The target is a type II toxin-antitoxin system PemK/MazF family toxin from Chloroflexota.

Target sequence: MVSLVARHSGAERLTMVGDIVILPFPYADSADAKPRPTVLLADVGNGRYADWIVCPVTTSKIPHLRAIPISPADLLAGSLDPDSKVRPDRLATLAESRFGNTVARLTDAKLAEILAAVRSQF

Starting minibinder: QDAKKAIIRIYEEDAKNAKKVAEESGQSKNIVEGAKYYLEIDSPKEDMPKPMYMFIKGEDAKKKAEKTKEFIEDLQQ

Modelled complex:
């Protein structure tokens, strides 16, 4: 029995809840997929980087009641388009193998706000 | 209060009716081609499309669906 620490100091360099990663949303296995920033909400895989519950980030100016704006103060790291909004109503389950680069990471407070919005749908 | 929490059902196979309902309720972006598992989420909340659908694809789709259900249930505490 040797290693008790499997991500203690290196965890921030891997995918984590609250990271915003580029991926083809929604779940497109086809050529119509367009990469967009996407918030990681929960690891639902089996520990093999399988799958995450996610919701997308949009810059659409079309009003939507459930869209949550993201400002620079909401980010621990990285940056987003200043018109960025999360759509917590567009939940999806995506394989980690489809992830592109991590472009931002949310503060705990903003992540909690997004999760509360997700909860409010159920 | 028997309407406090969402009821989440996991289905396998033949999702054509669920896909049709999802499209008619504005949930077409939730649809995953080739998915054989889906969650039907029947929430007591009145301001959301009902039922909500999540379609899941892949060899581990049953486990993914079960974990997704657990995630949603944990949100409700």
């Amino acid at each position: 029995m040797v290693s008790l620490v499997a991500r203690h100091s290196g965890a921030e360099r891997l995918t984590m809840v609250g990271d915003i990663v580029i991926l083809p949303f929604p779940y497109a296995d086809s050529a119509d997929a367009k990469p967009r920033p996407t918030v990681l909400l929960a690891d639902v895989g089996n520990g093999r980087y399988a799958d995450w519950i996610v919701c997308p980030v949009t810059t659409s100016k079309i009003p939507h009641l459930r869209a949550i704006p993201i400002s620079p103060a909401d980010l621990l790291a990285g940056s987003l388009d200043p018109d960025s909004k999360v759509r917590p109503d567009r939940l999806a389950t995506l394989a980690e193998s489809r992830f592109g680069n991590t472009v931002a990471r949310l503060t705990d407070a903003k992540l909690a706000e997004i999760l509360a919005a997700v909860r409010s749908q159920f | 209060q028997d309407a406090k929490k969402a009821i989440i059902r996991i289905y396998e196979e033949d999702a054509k009716n669920a896909k049709k309902v999802a499209e008619e309720s504005g949930q077409s972006k939730n649809i995953v081609e080739g998915a054989k598992y889906y969650l039907e989420i029947d929430s007591p909340k009145e301001d959301m499309p009902k039922p909500m659908y999540m379609f899941i694809k892949g060899e581990d789709a049953k486990k993914k669906a079960e974990k997704t259900k657990e995630f949603i249930e944990d949100l409700q505490q």

Every structure and every effect on binding described here comes from computation, not experiment.

## Round 1: M54G

The binder's Met54, on strand 3, rests against the target's Leu91. Relative to the starting design, M54G weakens the predicted association with the target.

The variant cannot be placed reliably on the target. Glycine removes the nonpolar side chain and tends to destabilize strands, so either effect could be responsible. The starting design remains the parent sequence, the best so far and the base for the next round.

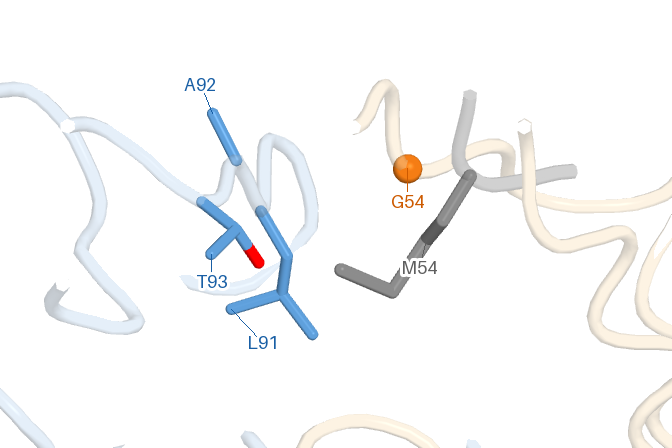
M54G near the target's Leu91, Ala92 and Thr93, with the old side chain gray, the new residue orange and target residues blue. Only one of the repeated predictions is pictured each time, with dashes for its possible hydrogen bonds; the description keeps to bonds found in a majority of the models.

## Round 2: K67M, F71L and L75M

On the binder's helix 3, Lys67 touches the target's Val44 and hydrogen-bonds to the Gly45 backbone. Phe71 lies against the target's Leu41, Ala42, Ile53 and Leu115, and Leu75 against its Val118 and Arg119. The computed outcome of these replacements for target engagement is essentially no change.

The binder shifts. Met67 loses the hydrogen bond but reaches the target's Tyr49, Leu71 keeps only Ile53, and Met75 meets Arg119 and Phe122. New contacts elsewhere may offset the losses. The parent sequence is kept.

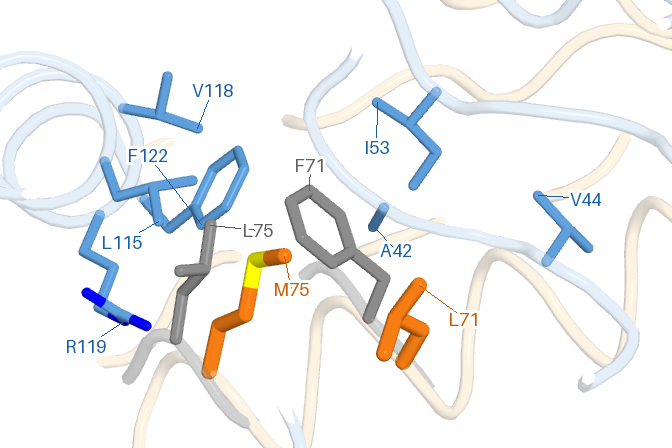
F71L and L75M with the target's Ala42, Ile53, Leu115, Val118, Arg119 and Phe122.

## Round 3: S28P, K45R and K63H

The binder's Ser28, in a loop, and Lys63, on helix 3, have no steady partners, while loop residue Lys45 touches the target's Ser120, Gln121 and Phe122. With all three replacements, the binder is expected to bind more avidly than the parent sequence.

In a shifted pose, Pro28 meets the target's Ala28, and His63 touches its Asn46 and hydrogen-bonds to its Gly45 backbone. Arg45 bonds to the target's Ser120 backbone, despite the like charge of target Arg66 nearby. The added hydrogen bonds plausibly help, but no replacement can be credited alone. All three are carried forward.

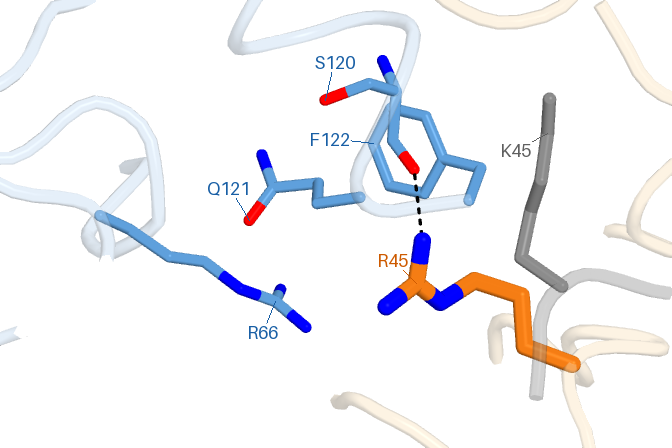
K45R with the target's Arg66, Ser120, Gln121 and Phe122.

## Round 4: M54R and E59D

The binder's Met54 now contacts the target's Leu91 and Ala92, and loop residue Glu59 grazes its Tyr49. Checked in silico, this pair of replacements looks like a downgrade.

No dependable complex emerges. Arginine would bring a charge to a nonpolar contact, a likely cost, although the shorter Asp59 may contribute. Neither is kept.

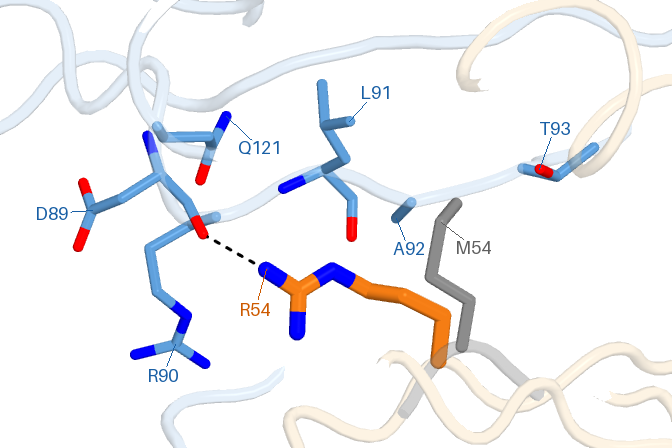
M54R beside the target's Asp89, Arg90, Leu91, Ala92 and Thr93.

## Round 5: A6G, D60E and Q76N

In the binder's loops, Ala6 brushes the target's Phe122 and Asp60 hydrogen-bonds to its Asn46. Gln76, on helix 3, touches the target's Arg119. Relative to the parent sequence, these replacements greatly weaken the modelled association.

The binder's position becomes uncertain. The longer glutamate might spoil the hydrogen bond to Asn46, but its effect cannot be separated from the other two. The parent sequence stands.

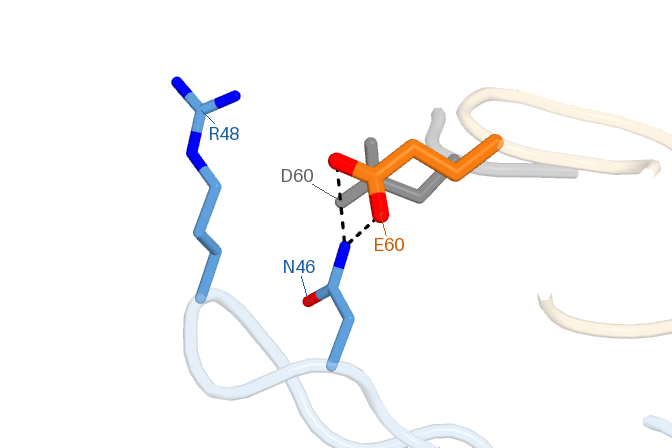
D60E with the target's Asn46 and Arg48.

## Round 6: D60E and I72M

The binder's Asp60, partner of the target's Asn46, now changes along with Ile72, which sits on helix 3 against the target's Phe122. The predicted outcome for engagement is a large loss.

There is no trustworthy pose to inspect. D60E is common to this setback and the previous one, which casts suspicion on it without isolating it. Flexible methionine may also support Phe122 less well than branched isoleucine. Both are discarded.

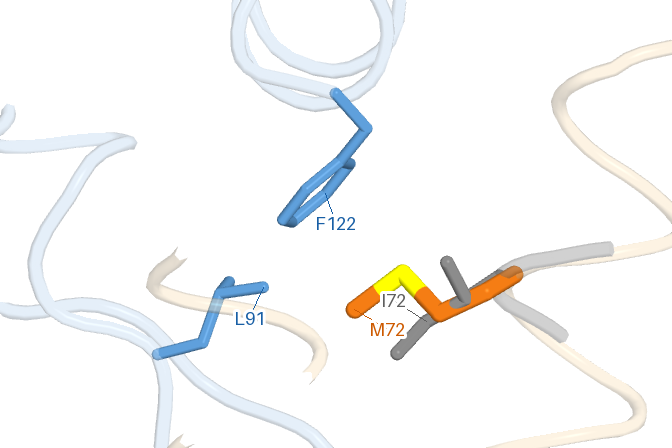
I72M with the target's Leu91 and Phe122.

## Round 7: P44W, I56R and T68Y

The binder's loop residue Pro44 lightly touches the target's Phe122, Ile56 on strand 3 meets its Thr93, and Thr68 on helix 3 meets its Ile53. The variant is predicted to bind far less avidly than the parent sequence.

Its contacts cannot be assigned with confidence. All three side chains grow considerably, so crowding is a reasonable guess, perhaps compounded by the new charge. None is retained.

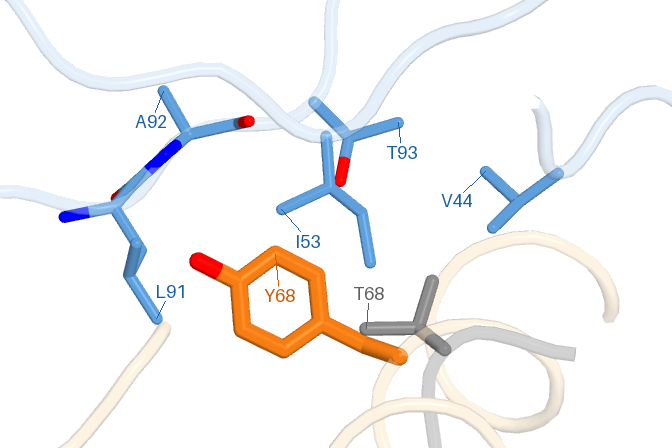
T68Y among the target's Val44, Ile53, Leu91, Ala92 and Thr93.

## Round 8: I31V and I72V

The binder's Ile31, on helix 2, contacts the target's Pro26, and Ile72 contacts its Phe122. Each replacement trims away one carbon. In silico, the pair looks like a wash.

Val31 lets go of Pro26, while Val72 still reaches Phe122, and the binder's Phe55 gains a backbone hydrogen bond to the target's Thr93. The Pro26 contact thus seems dispensable or readily compensated. The parent sequence is unchanged.

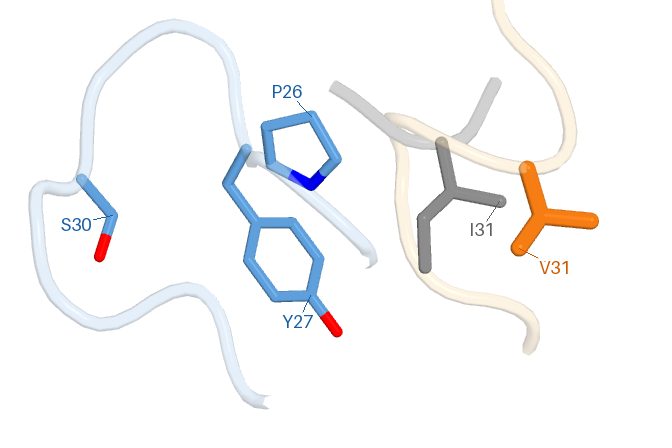
I31V with the target's Pro26, Tyr27 and Ser30.

## Round 9: I41L

Ile41, on the binder's strand 2, also lies against the target's Phe122. Relative to the parent sequence, I41L does not appreciably alter the predicted association.

Leu41 keeps that contact, while the binder's Gln76 joins Phe122 and its Met52 leaves it. Nonpolar bulk probably matters more here than exact branching. The parent sequence keeps isoleucine.

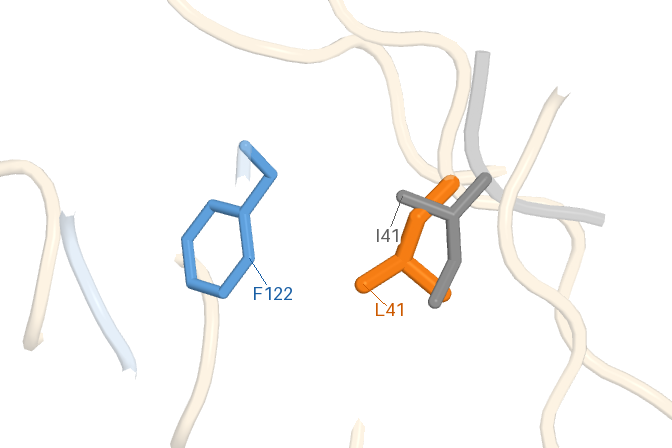
I41L beside the target's Phe122.

## Round 10: K64Y

Lys64, on the binder's helix 3, lies against the target's Asp51 and forms a salt bridge with it. The computed outcome of K64Y for engagement is a loss.

No reliable arrangement of the complex is found. Tyrosine cannot form the salt bridge, but this round cannot show that the charge matters: the large, rigid ring may simply fit poorly. The replacement is dropped.

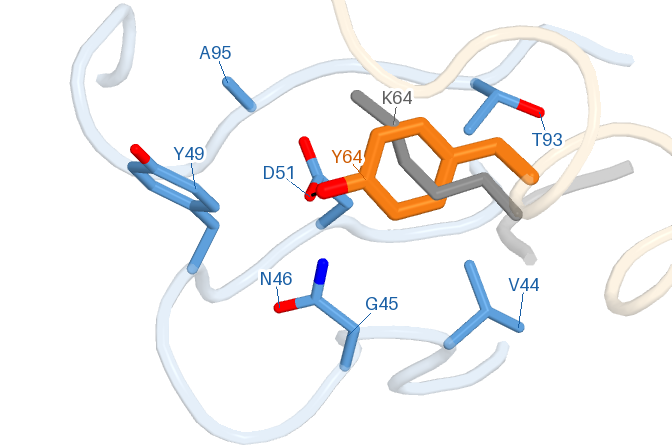
K64Y among the target's Val44, Asn46, Tyr49, Asp51 and Thr93.

## Round 11: K64I

The same binder lysine, paired with the target's Asp51, now becomes isoleucine. The binder with K64I is expected to bind more avidly than the parent sequence.

Ile64 touches Asp51 and also the target's Thr93, and the binder's Glu59 settles against target Tyr49. The salt bridge is evidently not required. Taken with K64Y, this suggests a site that rewards a compact nonpolar shape but accommodates a ring badly. K64I is carried forward.

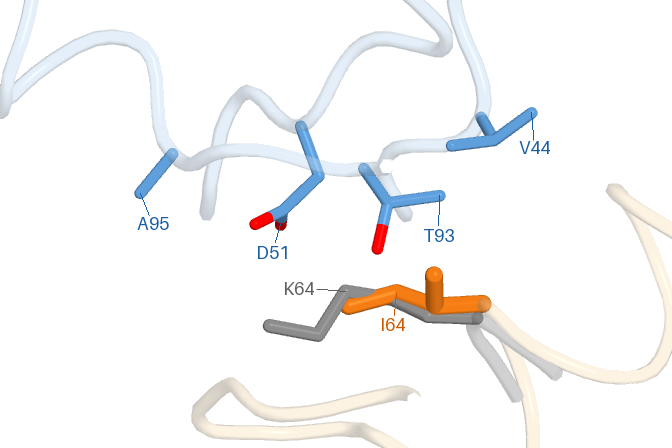
K64I with the target's Val44, Asp51, Thr93 and Ala95.

## Round 12: E59R and I72P

The binder's Glu59 rests on the target's Tyr49, and Ile72 on its Phe122. Checked computationally, these replacements look like a severe downgrade.

The variant has no well-defined docking position. Proline lacks the backbone hydrogen that a helix needs, so it probably disrupts helix 3, which carries much of the interface. A contribution from Arg59 cannot be excluded. Neither is adopted.

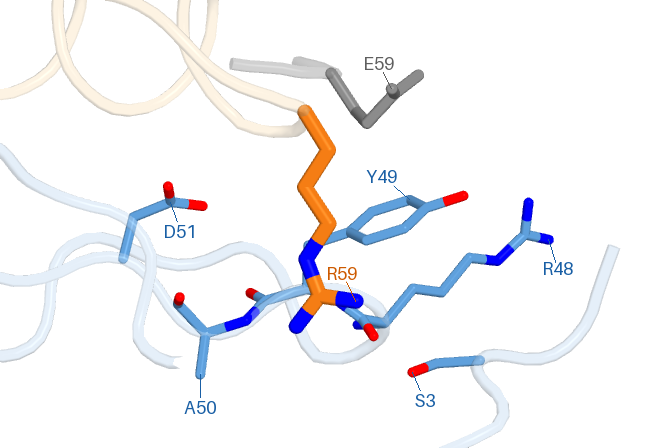
E59R, laid onto the earlier design's pose, near the target's Arg48, Tyr49 and Asp51.

## Round 13: A6R and E59A

In the parent sequence, Ala6 touches the target's Phe122 and Glu59 its Tyr49. Together, A6R and E59A weaken the predicted association.

Arg6 touches Phe122 and hydrogen-bonds to its backbone, and Ala59 still meets Tyr49. However, the binder's Ser43 and Arg45 lose their packing against Phe122. Arginine may displace these neighbours, or alanine may cover Tyr49 less well; an added hydrogen bond need not bring a net gain. The pair is set aside.

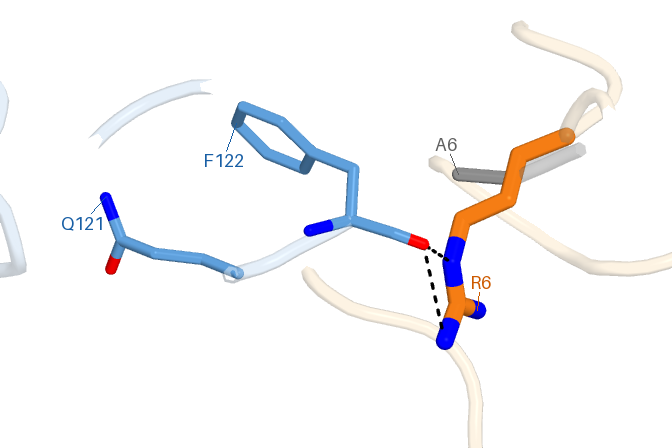
A6R with the target's Gln121 and Phe122.

## Round 14: L39I and E59H

Leu39, on the binder's strand 2, makes no lasting contact with the target, whereas Glu59 lies on target Tyr49. The modelled outcome of these replacements for engagement is an improvement.

His59 keeps the Tyr49 contact, Ile39 still has no steady target partner, and the binder's Gln76 gains target Arg119. Histidine's ring may suit the aromatic tyrosine, while isoleucine may steady the strand; their shares are unknown. Both enter the parent sequence.

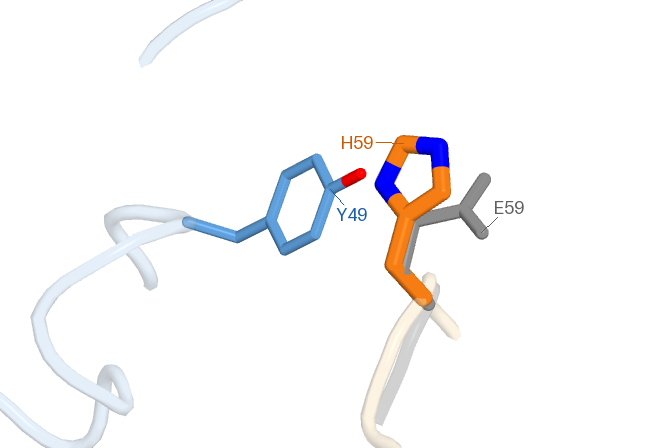
E59H beside the target's Tyr49.

## Round 15: A6E and Q27Y

The binder's loop residues Ala6 and Gln27 make only glancing contact with the target's Phe122 and Tyr27, respectively. With both replaced, the binder is predicted to bind far less avidly than the parent sequence.

Neither new residue holds a steady contact. The binder's Pro44 gains Phe122, but Ser43 and Arg45 lose it, and Gln76 loses target Arg119. Since Phe122 ends the target chain, its carboxylate might repel Glu6, though the contacts do not explain so large a drop. Neither replacement is kept.

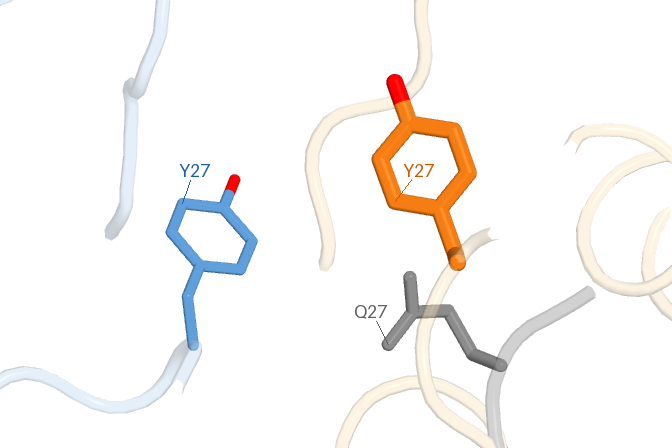
The binder's Q27Y beside the target's Tyr27.

## Round 16: M54Q

The binder's Met54 lies against the target's Leu91 and Ala92, and glutamine is similar in size but polar. Relative to the parent sequence, M54Q greatly weakens the computed association.

Gln54 retains only Leu91, and the binder's Ile56 loses target Thr93. Burying an amide here is probably costly. A need for nonpolar packing would also fit the glycine and arginine variants. Methionine stays.

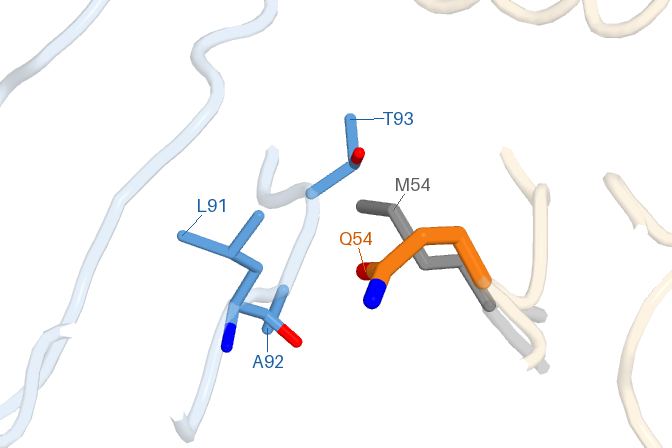
M54Q with the target's Leu91, Ala92 and Thr93.

## The resulting design

The best design is the one from round 14, carrying S28P, L39I, K45R, E59H, K63H and K64I. It is predicted to bind far better than the start, with a confidently modelled interface.

Final sequence: QDAKKAIIRIYEEDAKNAKKVAEESGQPKNIVEGAKYYIEIDSPREDMPKPMYMFIKGHDAKHIAEKTKEFIEDLQQ

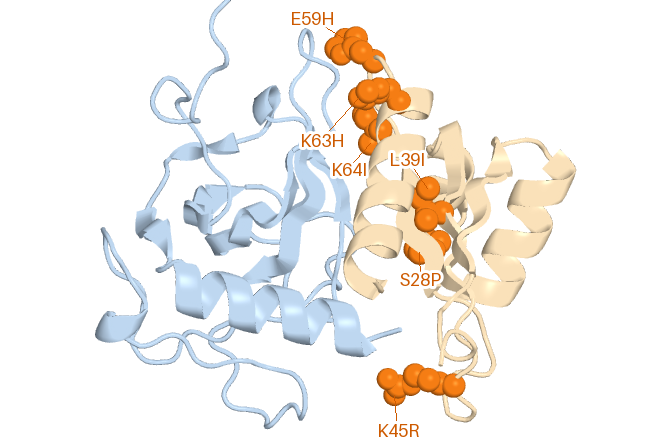
The whole final complex, with the target pale blue, the binder pale orange and side chains that differ from the start as orange spheres.

## What this target wants

The predictions favor a largely nonpolar interface built on the binder's strand 3 and helix 3. The clearest preferences are methionine at 54, against the target's Leu91 and Ala92, and compact isoleucine at 64, against its Asp51 and Thr93. The binder's Thr68, Phe71 and Leu75 cover the target's Ile53, Leu115 and Val118, while its Ile41, Met52 and Ile72 surround target Phe122. Leucine at 41 appears tolerated, as does valine at 72.

Around this core, the favored designs have Arg45 and His63 bonding to the target backbone, Asp60 bonding to target Asn46, and His59 against target Tyr49, although these positions were only changed in combinations.

The predictions disfavor glycine or polar side chains at binder position 54 and tyrosine at 64. With less certain attribution, they also argue against proline in helix 3, glutamate at 60, charged residues at 6, and added bulk at 44, 56 and 68 together.